A lysine at the end of a target helix stands out in this site, surrounded by aromatic, aliphatic and acidic side chains from the binder. The target is a Holliday junction resolvase from Gammaproteobacteria, or possibly one domain of it, and the binder is an 83-residue minibinder. Nothing here has been tested at the bench: the structures and all changes in binding are computed predictions.

Target sequence: MPSELHELLCKKSARWLKKHGFPVSAPNVWGAGSRERVDAIGFRQQCAVLIEVKVSRSDFLSDKRKPERSCGGVGTYRFYVAPEGLLSVSEMPNKWGLIEWNGRSLSMRHGPQGNLWPAFKNASMNGWKEFANEPCETSERSLLYTIARKSLTI

Starting design: QTTKEKIKETKKELKKIQKAHDKVWQKIQKVFDKIDDDDDDGNEGLDKELDKLYNKQDPLQDIIDEKYDKLRAYLKEYEKENQ

Here is the predicted structure of the unmutated complex.
């Protein structure tokens, strides 16, 4: 059951990203040569949005204890996706948002407003700084390469 | 044209472009409202409509990003002029 819900929410998250104007979006991406697998990620030309799906509190608490990679992580904008009631806004790490699954659809519980999604370098000028993280561009390039390669493979 | 005037003009242009960008986004959302979650990979007509909308979104996003780059530069220039 939990692994099935996790897989479902990865797919729903990628769809949510496409609906929000991220045409290059995929679930369960593992970059070539990368040590990082992401639950879902979406790209525009100048930024990426990272999704981490949590379906249990123990998995969430383990994630909070471990530091990110030295390169700063993937995604300018980063969200946990979780079933409604599993996580609270007060538990979100600094600059992370929360998207909730109510059994039917995803909706943003905590995050930036609107659909601008500016590049990291421009986030402070438009009020998006509260949710903007400096991304590891090398890691993002690797993930984008994987998405593109799989899309071109028949 | 003064730096302050460039800042004001760039902000006005950004508001106009943002409105156009938001309208494309609303159309993207409506396309997804037409696609059944269980059936979304199988609707070629809606996939083509969605691709056209992304093709409209991309240049608007590029212009927005470029104007924010300019705005950031003008704000730095204005700060120097007032030291």
């Amino acid at each position: 059951m939990p692994s099935e819900l996790h897989e479902l929410l990865c797919k729903k998250s990628a769809r949510w990203l496409k609906k929000h104007g991220f045409p290059v979006s995929a679930p369960n991406v593992w970059g070539a040569g990368s040590r990082e697998r992401v639950d879902a990620i979406g790209f525009r030309q100048q930024c990426a949005v990272l999704i981490e799906v949590k379906v249990s509190r123990s998995d969430f608490l383990s994630d909070k204890r471990k530091p990110e990679r030295s390169c700063g992580g993937v995604g300018t904008y980063r969200f946990y996706v979780a079933p409604e009631g599993l996580l609270s806004v007060s538990e979100m790490p600094n600059k992370w948002g929360l998207i909730e699954w109510n059994g039917r659809s995803l909706s943003m519980r905590h995050g930036p407003q609107g659909n601008l999604w500016p590049a990291f370098k421009n986030a402070s000028m438009n009020g998006w700084k509260e949710f903007a993280n400096e991304p590891c561009e090398t890691s993002e390039r690797s993930l984008l390469y994987t998405i593109a390669r799989k899309s071109l493979t028949i | 044209q003064t730096t302050k005037e460039k800042i004001k003009e760039t902000k006005k242009e950004l508001k106009k472009i943002q409105k156009a960008h938001d309208k494309v986004w609303q159309k993207i959302q409506k396309v997804f409202d037409k696609i059944d979650d269980d059936d979304d990979d199988g609707n070629e007509g809606l996939d083509k409509e969605l691709d056209k909308l992304y093709n409209k979104q991309d240049p608007l996003q590029d212009i927005i990003d470029e104007k924010y780059d300019k705005l950031r530069a003008y704000l730095k220039e204005y700060e120097k002029e007032n030291q």

The binder's first helix and the loop after it face target K12, R15 and that lysine, K19. Its second helix runs past target G21, R44 and Q45 toward L116 and M125. Each candidate carries edits to the binder and is compared with the best design so far.

## Candidate 1: I28R

Q: What does I28R, in the first helix, do?

A: It gives a poorer predicted binder. Isoleucine rests against target K19, whereas arginine gives up that contact and brings its positive charge near target R44. Repulsion may contribute, as may the loss of a nonpolar partner for the lysine's carbon chain.

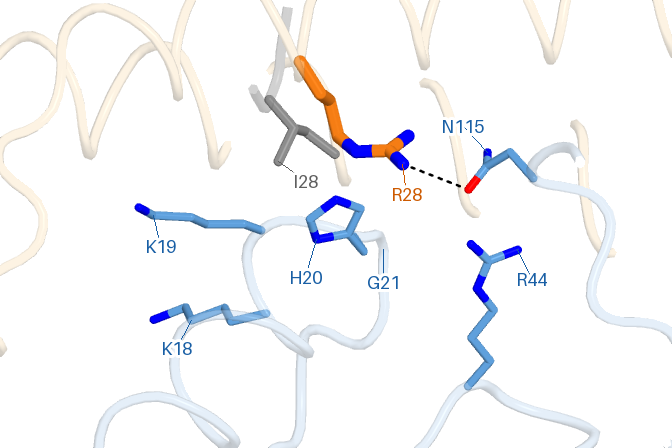
I28R near target K19 and R44, with the old side chain gray, the new one orange and target residues blue. Only one of the repeated predictions is pictured each time, with dashes for its possible hydrogen bonds; the text counts only contacts that most of the models share.

## Candidate 2: H21R, F32Y, D37E, D62G

Q: How do H21R, F32Y, D37E and D62G fare together?

A: Predicted binding is about the same. Tyrosine keeps the ring's contacts with target R15, K18 and K19. Binder E37 loses the salt bridges to target K12 and R15, G62 drops a hydrogen bond to target Q45, and R21 approaches target R44. New salt bridges from binder D36 and D41 may compensate.

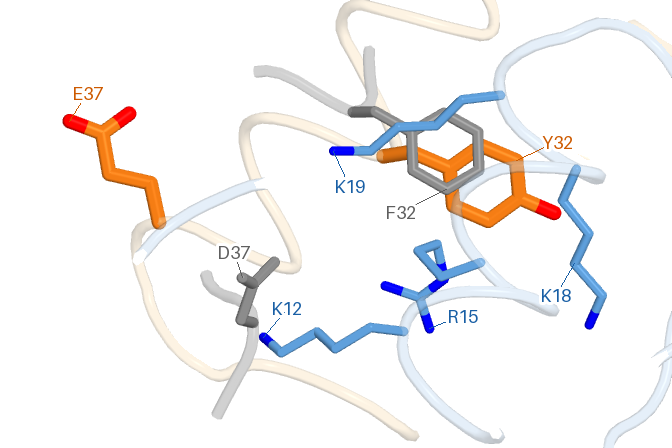
F32Y and D37E with target K12, R15, K18 and K19.

## Candidate 3: Y54V

Q: What follows from Y54V, in the second helix?

A: The result is a far poorer predicted binder. Tyrosine hydrogen-bonds to the backbone of target K18 and lies against G21 and P23. Valine makes no lasting target contact, probably because it is too short and has no hydroxyl.

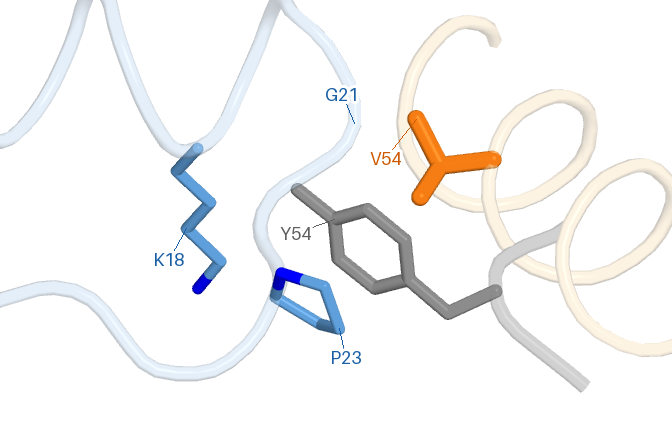
Y54V with target K18, G21 and P23.

## Candidate 4: Q61M

Q: How does the design respond to Q61M, in the second helix?

A: It is neither a better nor a poorer predicted binder. Glutamine's hydrogen bond to target R44 gives way to methionine's contacts with target Q46 and L116, apparently an even trade.

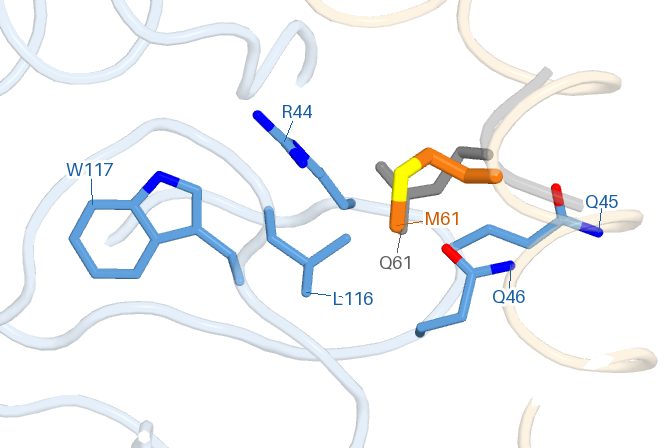
Q61M among target R44, Q45, Q46 and L116.

## Candidate 5: Q29H, D40L, Y54T, R72W

Q: What comes of combining Q29H, D40L, Y54T and R72W?

A: This candidate is a much poorer predicted binder. Originally, binder Q29 touches target K19, D40 pairs with target R15, Y54 bonds to target K18 and R72 bonds to target N122. The variant cannot be placed reliably, so its contacts are unknown. Losing Y54 is a plausible cause, but no edit is isolated.

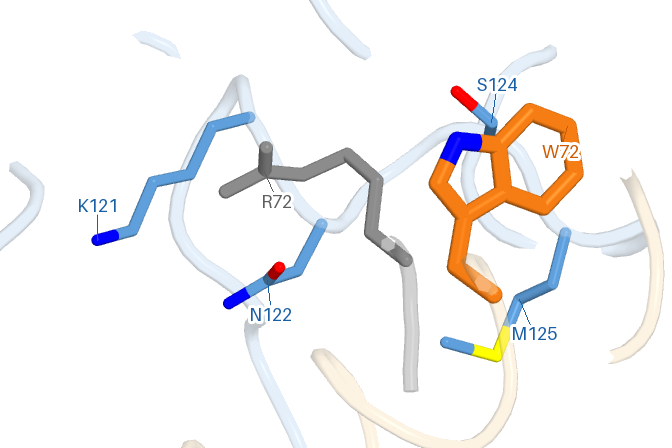
R72W with target K121, N122, S124 and M125.

## Candidate 6: Q18V, F32L, D37P, L75Q

Q: Where do Q18V, F32L, D37P and L75Q leave the design?

A: They leave it a comparable predicted binder. Leucine 32 keeps the contact with target K19 but not R15 or K18, and proline 37 gives up aspartate's salt bridges. Binder positions 18 and 75 hardly reach the target before or after. Even binder Y54's hydrogen bond goes, and the contacts do not explain why these losses are tolerated.

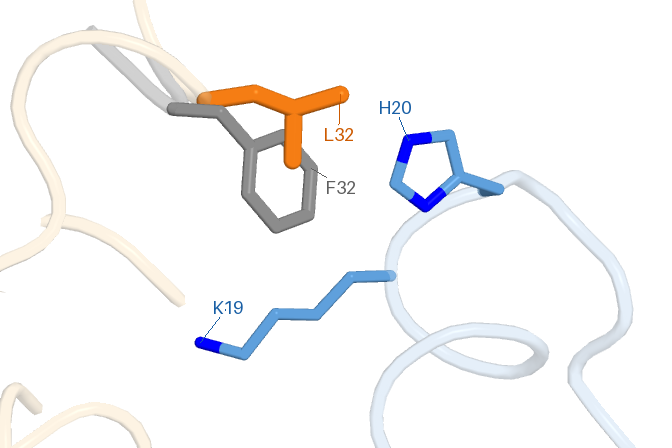
F32L near target K19 and H20, with the old binder laid onto the new pose.

## Candidate 7: Q29M, F32Y, D37P, Y68S

Q: What is the effect of Q29M, F32Y, D37P and Y68S?

A: Together they make a poorer predicted binder. Binder positions 29 and 32 keep their contacts, while P37 only grazes target K12 and R15. Serine 68 still reaches target N122 and N126 but loses tyrosine's contacts with L116 and M125. Since F32Y and D37P are tolerated in other combinations, suspicion falls on that lost nonpolar contact, without proof.

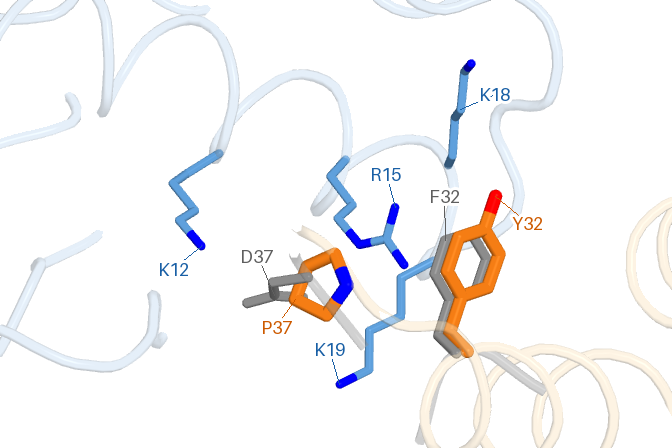
F32Y and D37P with target K12, R15, K18 and K19.

## Candidate 8: Y54I

Q: How does Y54I compare with the starting design?

A: It is a far poorer predicted binder. Isoleucine still touches target P23, but lacks tyrosine's contact with G21 and its bond to the K18 backbone. A branched nonpolar side chain seems unable to replace the long ring and its hydroxyl.

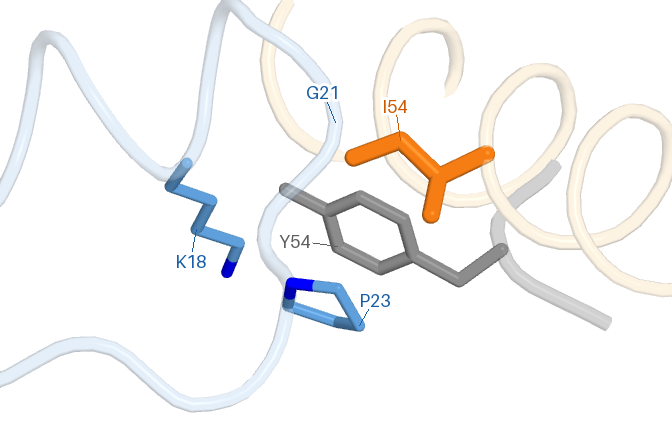
Y54I with target K18, G21 and P23.

## Candidate 9: Q57D

Q: What happens with Q57D, one helical turn beyond binder Y54?

A: The design becomes a much poorer predicted binder. Glutamine sits against target G21 and hydrogen-bonds to its backbone, while aspartate finds no stable partner. It is shorter and cannot donate a hydrogen bond, and either difference could matter.

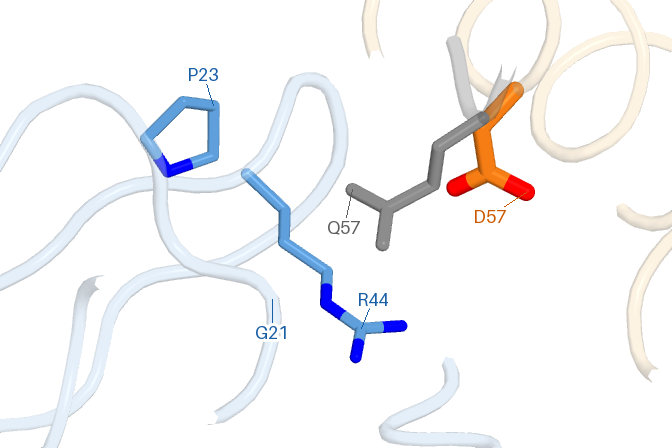
Q57D with target G21, P23 and R44.

## Candidate 10: D33N

Q: What does D33N, from acid to amide in the first helix, change?

A: It yields a far poorer predicted binder. The salt bridge with target K19 becomes an ordinary hydrogen bond, and binder Q57 loses its bond to target G21. The two side chains are nearly the same shape, which points to the negative charge as the important feature.

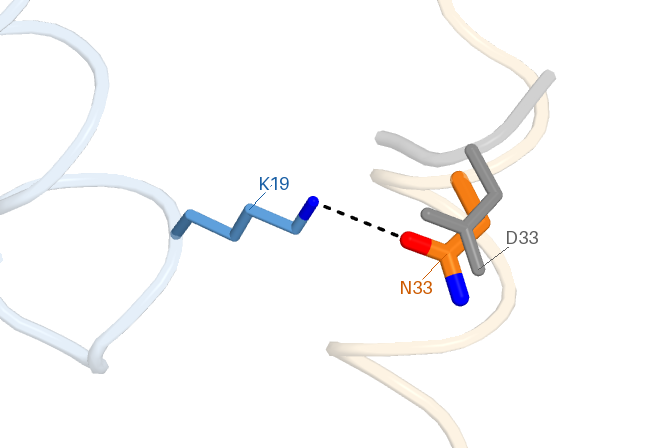
D33N beside target K19.

## Candidate 11: W25K, D37Y, Q61V, D65N

Q: How do W25K, D37Y, Q61V and D65N work out?

A: A much poorer predicted binder results. Binder W25 normally bonds to the backbone of target K19 and leans on H20 and N115, while D37, Q61 and D65 meet target R15, R44 and Q46, respectively. No trustworthy complex emerges for the variant. Swapping a large ring for a positive charge beside a basic patch may hurt, though the edits cannot be separated.

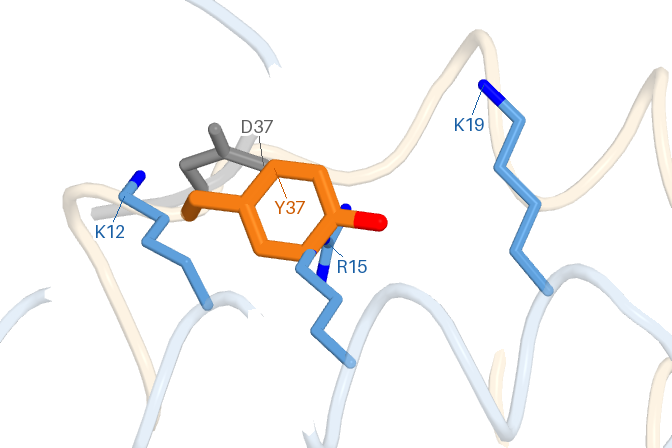
D37Y near target K12, R15 and K19, with the variant laid onto the earlier design's pose.

## Candidate 12: Q57E

Q: What about Q57E, in the second helix?

A: This is a far poorer predicted binder. Glutamate matches glutamine's length yet loses its hold on target G21, so length alone cannot explain Q57D. Both acids lack the amide's hydrogen-bond donor, which the target backbone probably needs.

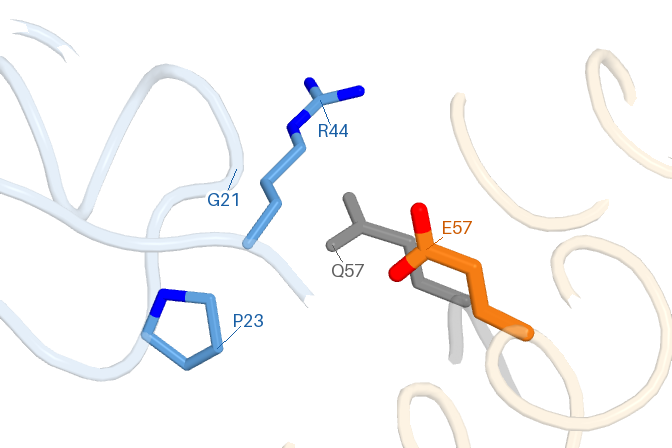
Q57E with target G21, P23 and R44.

## Candidate 13: D51A

Q: How does D51A, in the second helix, turn out?

A: It makes a better predicted binder and is carried forward in the best design so far. Neither side chain consistently meets the target, and binder Q61 merely replaces D58 in resting against target Q45, so the contacts do not explain the gain. Alanine favors helices more than aspartate does and may steady this stretch.

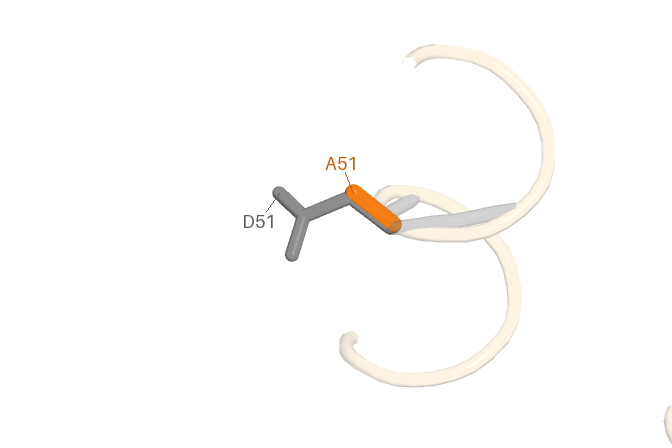
D51A, with no target residue close enough to be drawn.

## Candidate 14: F32Q

Q: With A51 in place, what does F32Q do in the first helix?

A: The candidate is a poorer predicted binder. Phenylalanine spreads across target R15, K18 and K19, whereas glutamine hydrogen-bonds to the K19 backbone. The binder shifts, and its W25 and I28 lose contacts with K19. As tyrosine and leucine appear in tolerated combinations, position 32 seems to need hydrophobic bulk.

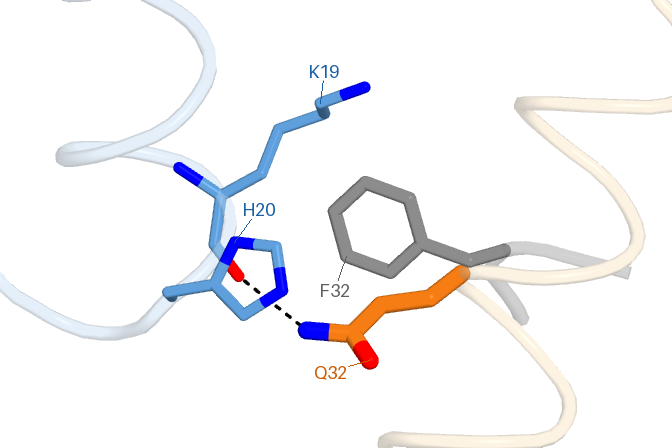
F32Q near target K19 and H20, with the old binder laid onto the new pose.

## Candidate 15: K23E, G42M, D58A, Y68M

Q: What results from K23E, G42M, D58A and Y68M?

A: The design is a better predicted binder, and all four edits join D51A in the best design so far. Methionine 68 keeps tyrosine's contacts with target L116, N122 and M125 and trades N126 for P118. Binder Q18 and I64 also settle against L116. Binder positions 23 and 42 stay off the target, and position 58 loses its backbone hydrogen bond to target Q45. A closer nonpolar fit or steadier helices could be responsible, but no single edit can take the credit.

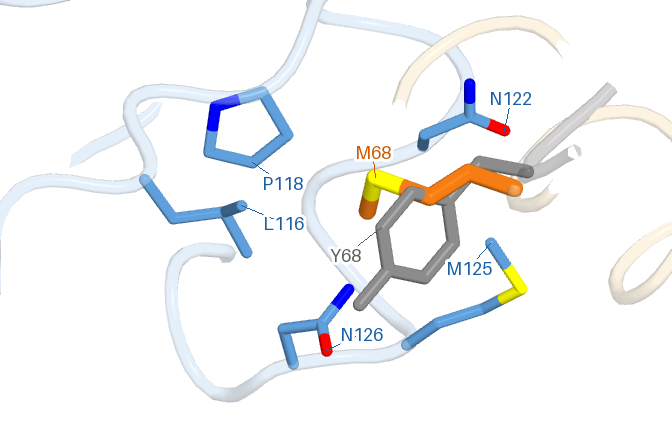
Y68M with target L116, P118, N122, M125 and N126.

## Candidate 16: I28R

Q: How does I28R behave in this updated design?

A: Here it produces a far poorer predicted binder. Arginine exchanges isoleucine's contact with target K19 for hydrogen bonds to the K18 and K19 backbone, while binder Q18 and Q57 lose contacts elsewhere. This time it is not seen near target R44, so lost nonpolar packing is the likelier explanation for both I28R results.

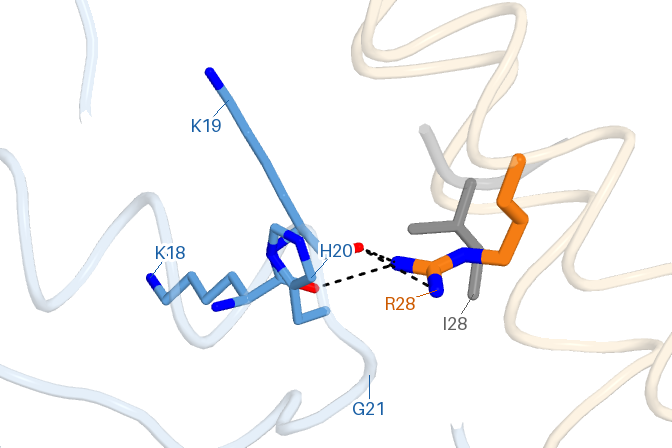
I28R with target K18, K19, H20 and G21.

## What this target wants

The overall best is candidate 15, which carries K23E, G42M, D51A, D58A and Y68M. It is a far better predicted binder than the starting design, and its interface is modelled with confidence.

Final design: QTTKEKIKETKKELKKIQKAHDEVWQKIQKVFDKIDDDDDDMNEGLDKELAKLYNKQAPLQDIIDEKMDKLRAYLKEYEKENQ

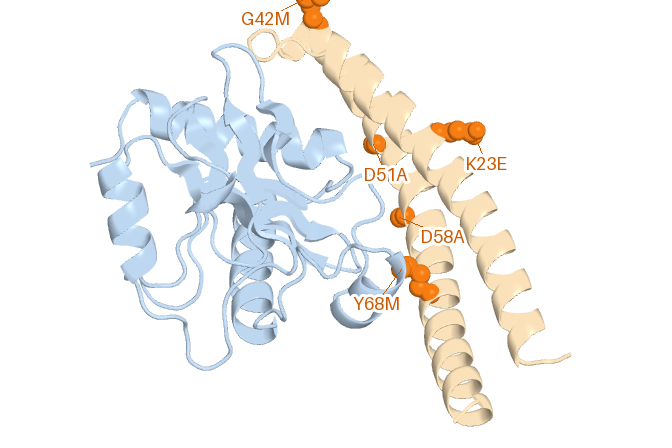
The whole final complex, with the target pale blue, the binder pale orange and side chains that differ from the start as orange spheres.

The predictions favor a binder that surrounds target K19 with both charge and nonpolar surface: an acid at binder position 33, isoleucine at 28 and a bulky hydrophobic residue at 32. Binder W25 belongs to this cluster too, though it is never edited alone. Beside target G21 and P23, they favor tyrosine at binder position 54 and glutamine at 57, both able to hydrogen-bond to the target backbone.

At the patch around target L116 and M125, a sizeable nonpolar side chain such as methionine appears to suit binder position 68, although the evidence comes from combined edits. Alanine is favored over aspartate at 51 despite making no contact, and binder positions 37 and 61 tolerate some change.

The changes to avoid are arginine at 28, glutamine at 32, loss of the charge at 33, smaller branched residues at 54 and acids at 57. Although the site is rich in positive charge, an added acid can weaken predicted binding, and a new hydrogen bond need not repay the packing it displaces.